Substitutions in a minibinder against a Bacteroidales deaminase-reductase domain protein

The target is a bacterial bifunctional deaminase-reductase C-terminal domain-containing protein from Bacteroidales, or possibly one domain of it: MAKIQLLAILSMDGCLADMKTEGRWWLRPDCHGISDIYNKATFELSPDYSMTTLIAEHEKQDDNTVYLIEATHQNADFINALLNMRIVDEIIIYTVPFIAGTGFFLFQKKLPISYWKLTEQKSMPGALRHIYRKVDVEDN

The starting binder is a helical miniprotein of 71 residues: SNRRIKDVLRAKGLTQQEVVDLAEALRDVFVGPHGFDAELESIVSKIQNAKDLDEALIYIDELLNFFEAND

Folding the sequences together gives this model.
Amino acid sequence: MAKIQLLAILSMDGCLADMKTEGRWWLRPDCHGISDIYNKATFELSPDYSMTTLIAEHEKQDDNTVYLIEATHQNADFINALLNMRIVDEIIIYTVPFIAGTGFFLFQKKLPISYWKLTEQKSMPGALRHIYRKVDVEDN
Amino acid sequence: SNRRIKDVLRAKGLTQQEVVDLAEALRDVFVGPHGFDAELESIVSKIQNAKDLDEALIYIDELLNFFEAND
Repeated sequence: MAKIQLLAILSMDGCLADMKTEGRWWLRPDCHGISDIYNKATFELSPDYSMTTLIAEHEKQDDNTVYLIEATHQNADFINALLNMRIVDEIIIYTVPFIAGTGFFLFQKKLPISYWKLTEQKSMPGALRHIYRKVDVEDN
Repeated sequence: SNRRIKDVLRAKGLTQQEVVDLAEALRDVFVGPHGFDAELESIVSKIQNAKDLDEALIYIDELLNFFEAND
């Protein structure tokens, strides 16, 4: 069960996108399940949230609390810090049908290599949704 | 506490280089809205110049204390 969820809307080549870009709608909340993702979240994270508090809350075995953050240009550094701490439990990616070329790549910082399990692949009107859950390597 | 946080990071299996990369990412989080800070840069430099993982993790505690004091 995910405690910290990252929601990202990306171009085909991995650049940050919005639901609407230059007058073109890529996603609509009611048609693409985005409202449901927000409704299931307990808290929305912002870059002003204390990282020490967040790490402490993440270490608690409270399966009912879900922190959601949507990737934006403004919070991309915060998201990369969360990924560097290996604290993100689940990534929800909406892929929208354009190639940005020289856009803002979400995963371009120096990130540690990490592995994820694909738990959902869903075709939606004009988009794909993939859900990835963090894989921890355990020694048996 | 900050001690718990370094223990969490150690348990996640970060290498020394990955701790350096984390420190630089945290610096970017601060520098964006607040600009350059000499205390922050000094702490990040200590992490970058740490002799081993254990020393780097000690300075991570100092970095997180900086964030708590400057939120």

The site on the target has a nonpolar patch formed by M51, I55, A81 and M85, along with polar T52 and N84, acidic E59 and D77, and basic R86, K109 and K110. The binder meets it mainly with helices 1 and 2 and the loop between them, with some help from helix 4.

Every structure and binding effect described here is a computed prediction, not a measurement. Each mutant is made from the template, meaning the best design so far, and is compared with it.

Problem. Is the E18I/E68H mutant a predicted improvement over the starting template?

Solution. No, it is a step backward. In the template, E18 on helix 2 forms a salt bridge with target R86 and rests against target P112, while E68 on helix 4 hydrogen-bonds to target S50 and T52. The mutant cannot be placed reliably on the target, so its contacts are unknown. Losing either carboxylate could account for the decline.

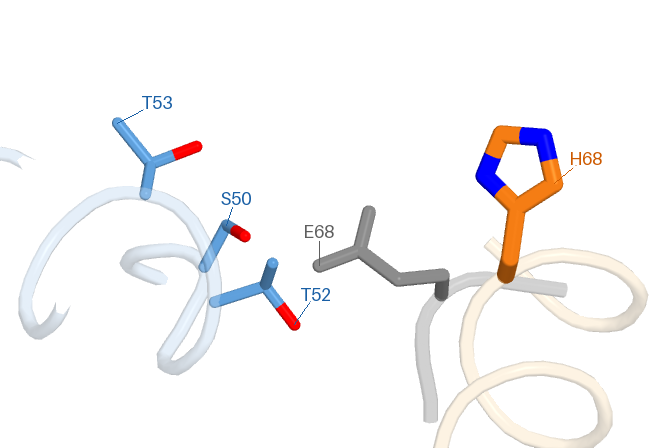
E68H overlaid on the template's pose near target S50, T52 and T53, with the old side chain gray, the new one orange and target residues blue. In every panel, a dashed line is a polar contact in that particular model; a bond that most other predictions lack is treated as absent in the text.

Problem. Is the binder expected to be worse than the template after K12R/D28S?

Solution. Yes, it is predicted to bind worse. K12 on helix 1 lies against target R86 and shares hydrogen bonds with it. D28 on helix 2 pairs with target K109 but also sits near the like charge of target D77. Serine would remove attraction and repulsion together, but with no trustworthy model of the complex, the cause stays open.

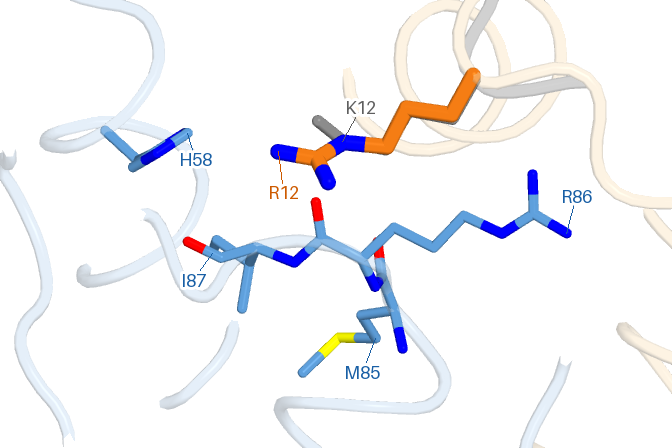
K12R overlaid on the template's pose, with target H58, M85, R86 and I87.

Problem. What does L14F/P33K do to the computed strength of the complex?

Solution. It strengthens it greatly in the prediction, and this mutant becomes the template. In the binder's loop, L14 reaches only target R86, whereas the broad ring of F14 covers target N84, M85 and R86. On helix 2, P33 has no lasting partner, but K33 leans on target P47 and hydrogen-bonds to its backbone. Binder A25 also gains contact with target N84, while binder K12 loses part of its hold on R86. Either substitution, or both, may supply the gain.

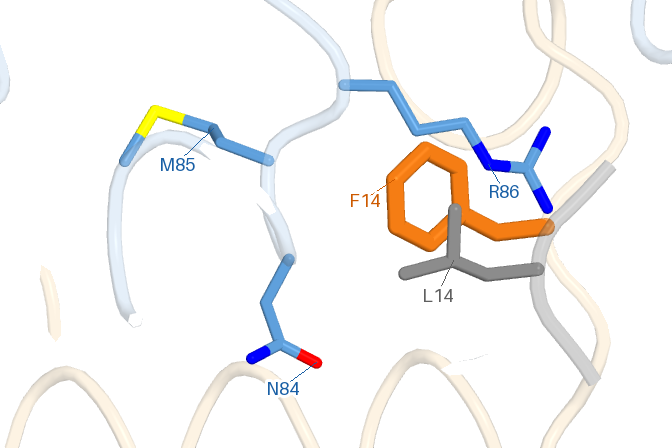
L14F beside target N84, M85 and R86.

Problem. Say whether K33Y raises predicted binding.

Solution. It doesn't; it lowers it sharply in the model. The binder's lysine hydrogen-bonds to the backbone of target P47, whereas tyrosine simply lies against target D48, and binder A25 loses target N84. A flexible, positive side chain probably suits this target loop, with its backbone oxygens and aspartate, better than a neutral ring does.

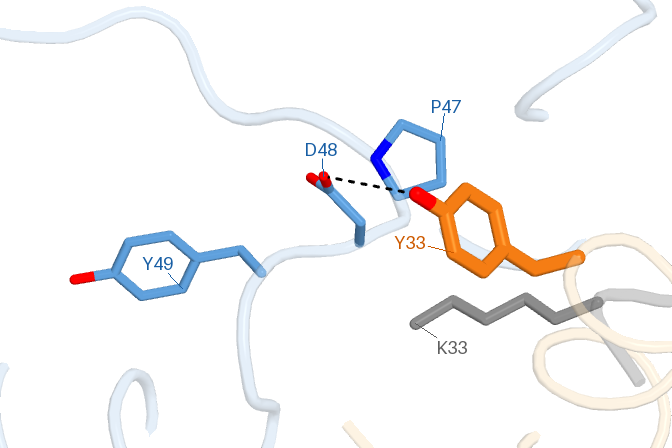
K33Y beside target P47, D48 and Y49.

Problem. Is the R3V/L64Q mutant a predicted improvement over the template?

Solution. Yes, it is an improvement, and both substitutions are carried forward. Near the binder's N-terminus, the salt bridge from R3 to target E59 gives way to a nonpolar contact between V3 and target A56. On helix 4, L64 only grazes target T52, while Q64 settles against it, although binder E68 loses its hydrogen bond to that threonine. The credit cannot be divided, but this salt bridge is evidently dispensable.

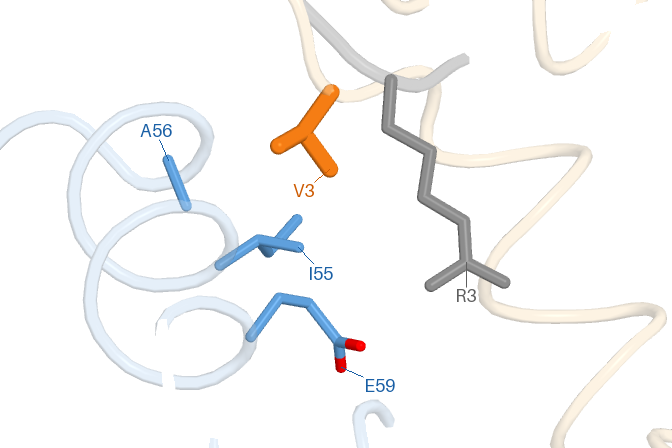
R3V beside target I55, A56 and E59.

Problem. Is the binder expected to be worse than the template after E18F?

Solution. Yes, it is predicted to bind far worse. Phenylalanine cannot replace the glutamate's salt bridge to target R86, and no dependable bound arrangement emerges. This substitution stands alone, so it shows that binder position 18 matters, probably through charge pairing, though the ring's bulk may add to the harm.

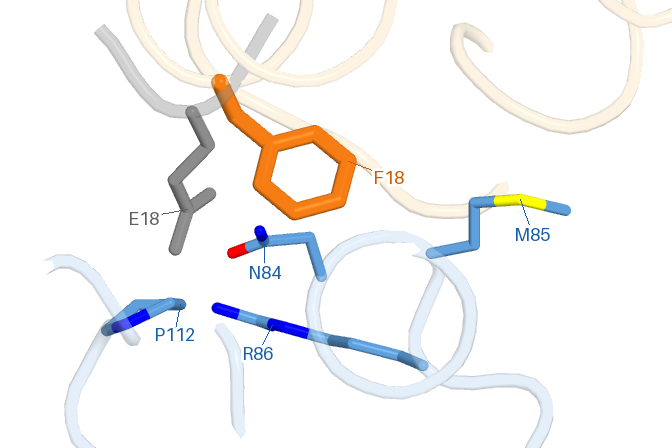
E18F with target N84, M85, R86 and P112.

Problem. What does F14M do to the computed strength of the complex?

Solution. It weakens the modelled complex. Where the binder's phenylalanine covers target N84, M85 and R86, methionine merely brushes N84 and R86. Binder K12 regains a hydrogen bond to the R86 backbone, but binder A25 loses N84. Both side chains are hydrophobic, so the ring's flat breadth seems to be what counts.

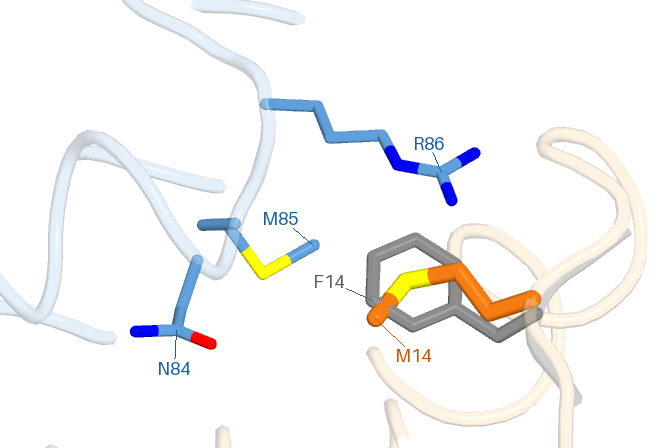
F14M beside target N84, M85 and R86.

Problem. Say whether V3F/D21N raises predicted binding.

Solution. It doesn't; computed binding is about flat, and the template stays. Binder F3 extends the valine's contact with target A56 to I55 and E59. On helix 2, N21 gives up the aspartate's salt bridge to target K110 and only skims K110 and neighbouring N84. Binder K12 gains a salt bridge to target E59 as binder D28 loses its own to target K109. The gains and losses may cancel, or may all be small.

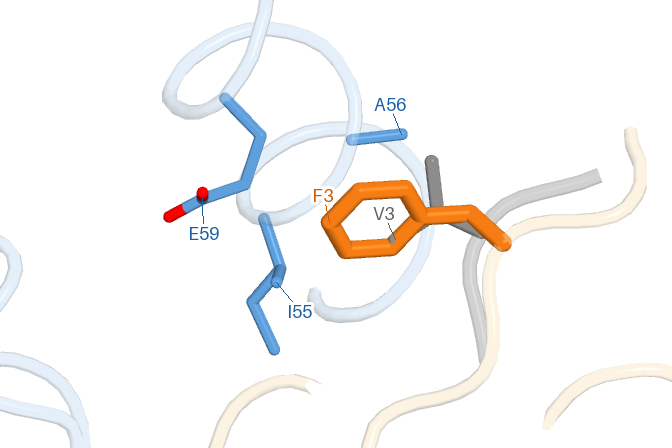
V3F beside target I55, A56 and E59.

Problem. Is the E18K/V29I mutant a predicted improvement over the template?

Solution. No, it is a long step backward. On the template's helix 2, E18 pairs with target R86, and V29 sits against target D77 and F78. The mutant's position on the target is uncertain. A positive charge facing R86 is a likely culprit, consistent with the other replacements of E18, but the larger isoleucine may contribute.

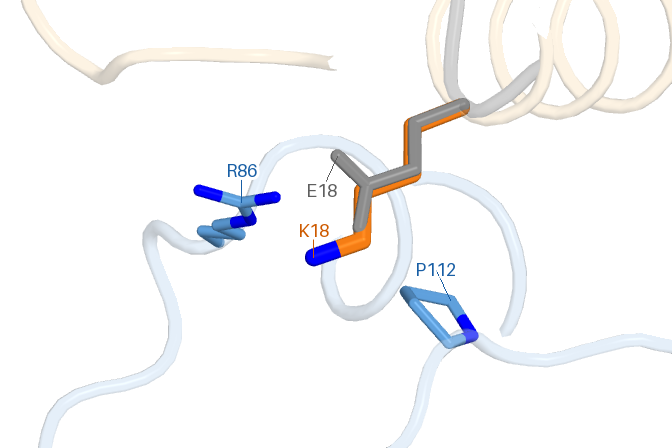
E18K overlaid on the template's pose, with target R86 and P112.

Problem. Is the binder expected to be worse than the template after A25E?

Solution. Yes, predicted binding is much worse. The methyl group of A25 on helix 2 fits against target A81 and N84. Glutamate keeps A81 and forms a salt bridge with target K110, but loses N84. Binder L22 also loses N84, and binder E18 leaves target P112, while new contacts appear at target Y49, S50 and T52. Such scattered changes suggest that the binder shifts to make room for the longer side chain.

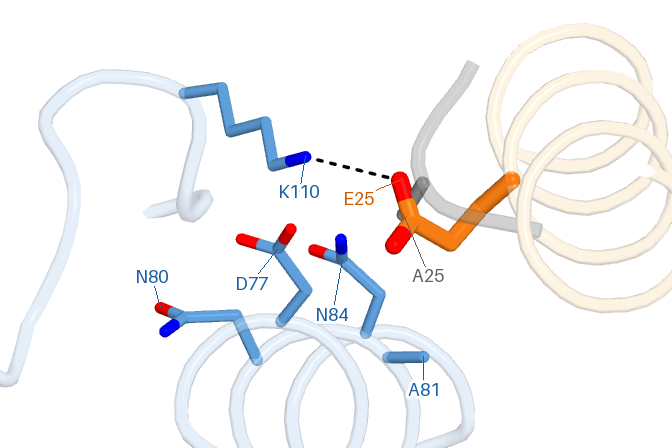
A25E among target D77, N80, A81, N84 and K110.

Problem. What does F14Q/K33I do to the computed strength of the complex?

Solution. It weakens it severely in the prediction. Binder Q14 touches and hydrogen-bonds to target R86 but lacks the ring's contacts with target N84 and M85. Binder I33 lies against target P47 and D48 without the lysine's hydrogen bond. Binder K12 also loses its backbone hydrogen bond to R86, and binder A25 loses N84. Both substituted positions are sensitive when changed alone, so both may contribute.

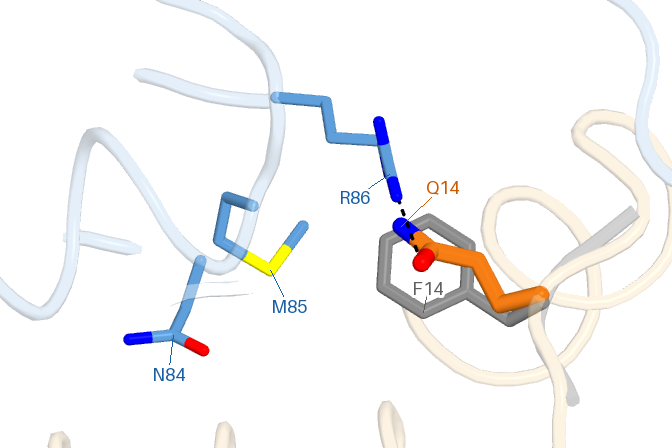
F14Q beside target N84, M85 and R86.

Problem. Say whether F67L raises predicted binding.

Solution. It does, and the mutant becomes the template. F67 on helix 4 makes no consistent contact with the target, whereas L67 rests on target T52. On helix 1, I5 now reaches target M85 as well. The smaller, branched side chain may let the binder's helices seat more snugly.

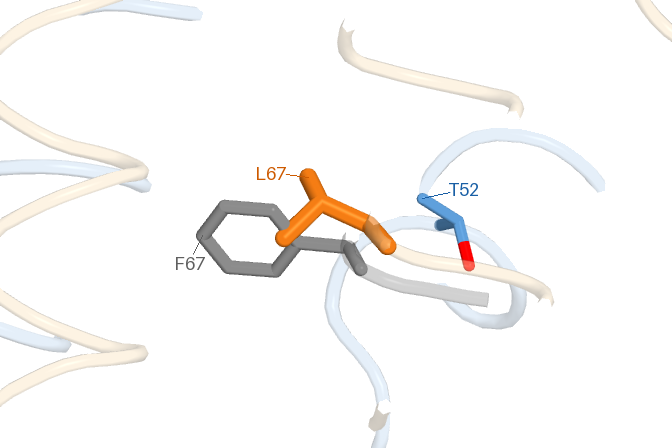
F67L beside target T52.

Problem. Is the V3I/I5V mutant a predicted improvement over the template?

Solution. No, it is a step backward. Binder I3 touches target A56 and E59 just as valine does. Binder I5 spans target I55 and M85, but the shorter V5 reaches only I55. Binder V8 trades M85 for I55, binder E68 leaves target T52, and binder K12 gains a salt bridge to E59. The retreat from M85 is a plausible cause, though neither substitution is tested alone.

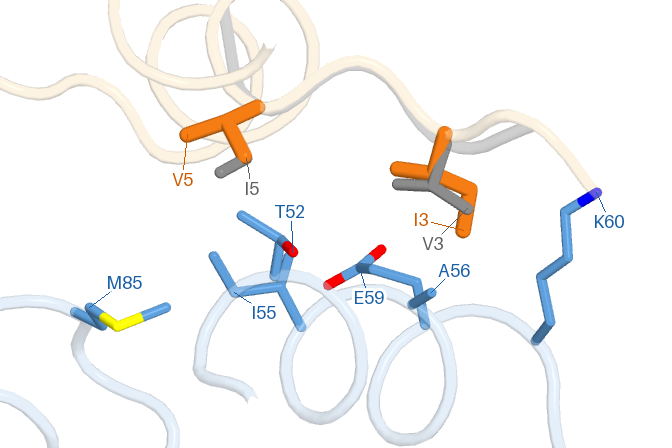
V3I/I5V with target T52, I55, A56, E59, K60 and M85.

Problem. Is the binder expected to be worse than the template after L22K/L26F?

Solution. Yes, it is computed to bind far worse. On the template's helix 2, L22 lies against target N84 and M85, and L26 against target M51. The mutant yields no reliable placement to inspect. Burying a lysine in this largely nonpolar patch would be costly, and phenylalanine might crowd it.

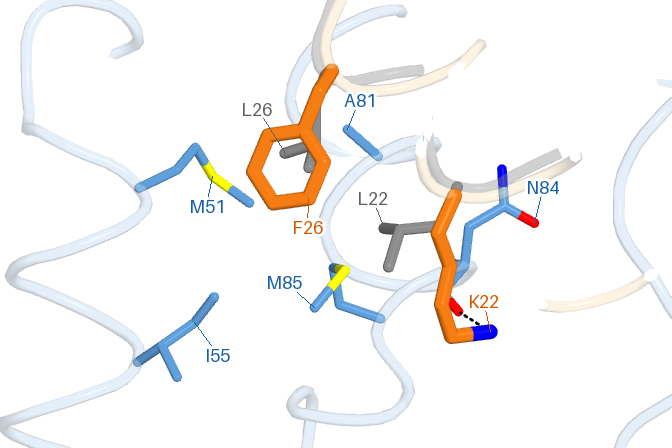
L22K/L26F with target M51, I55, A81, N84 and M85.

Problem. What does I5G do to the computed strength of the complex?

Solution. It greatly weakens the predicted complex. Glycine has no side chain to replace the isoleucine's contacts with target I55 and M85. The loss spreads, as binder V8 and L9 part from M85 and binder V3 from target E59. Glycine probably leaves a gap at the interface and may also loosen helix 1.

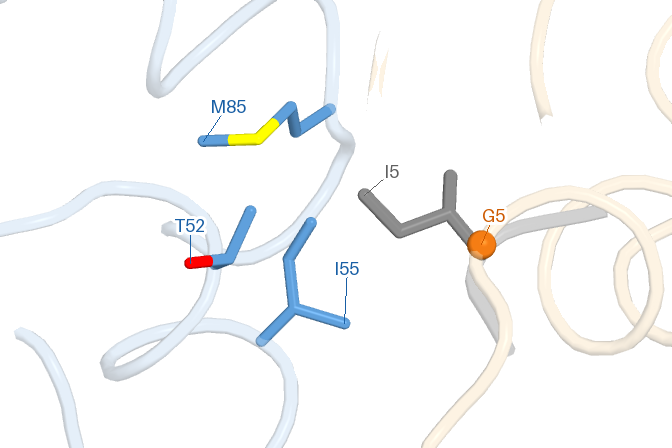
I5G beside target T52, I55 and M85.

Problem. Say whether A25K raises predicted binding.

Solution. It doesn't; computed binding falls steeply. In place of the alanine's fit against target A81 and N84, lysine lies along target D77, N80 and A81, forming a salt bridge to D77 and a hydrogen bond to target Q108. Meanwhile, binder D21 and D28 lose their salt bridges to target K110 and K109, respectively. Since both charges fare badly at position 25, size is the likely problem.

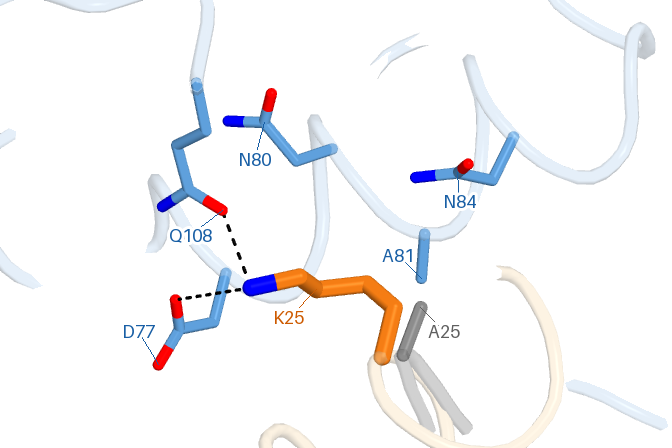
A25K among target D77, N80, A81, N84 and Q108.

The best design overall carries R3V/L14F/P33K/L64Q/F67L and is predicted to bind far better than the start, with a confidently modelled interface. Its sequence is: SNVRIKDVLRAKGFTQQEVVDLAEALRDVFVGKHGFDAELESIVSKIQNAKDLDEALIYIDELQNFLEAND

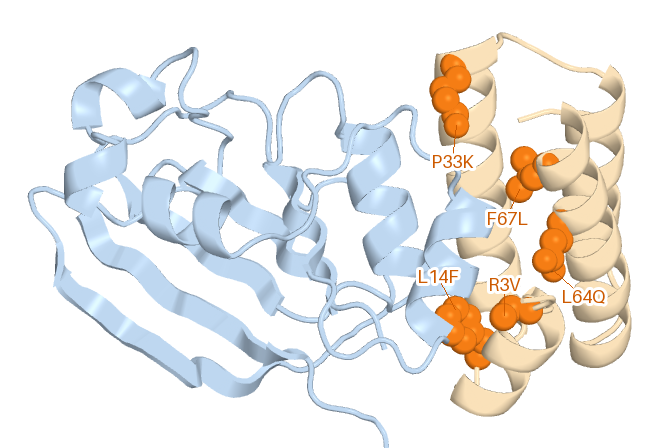
The whole final complex, with the target pale blue, the binder pale orange and the side chains that differ from the start as orange spheres.

What, then, does this target want from a binder? The predictions favor hydrophobic cover around target M51, I55 and M85, supplied by binder I5, V8, L9, L22 and L26, with an aromatic ring at position 14 across target N84, M85 and R86. They favor a small residue at position 25, facing target A81, and leucine over phenylalanine at position 67, beside target T52. Binder V3 and Q64 are favored as a pair, and position 3 appears to have room for a larger nonpolar group.

Around that core, the predictions favor glutamate at binder position 18, opposite target R86, and lysine at position 33, which hydrogen-bonds to the target backbone at P47 or, in the final design, D48. Binder D21, E24 and D28 complement target K109 and K110, though their separate worth is untested. The predictions argue against replacing E18, trimming I5, giving up the ring at position 14 or putting long, charged side chains into the middle of the interface, even where they would form a new salt bridge.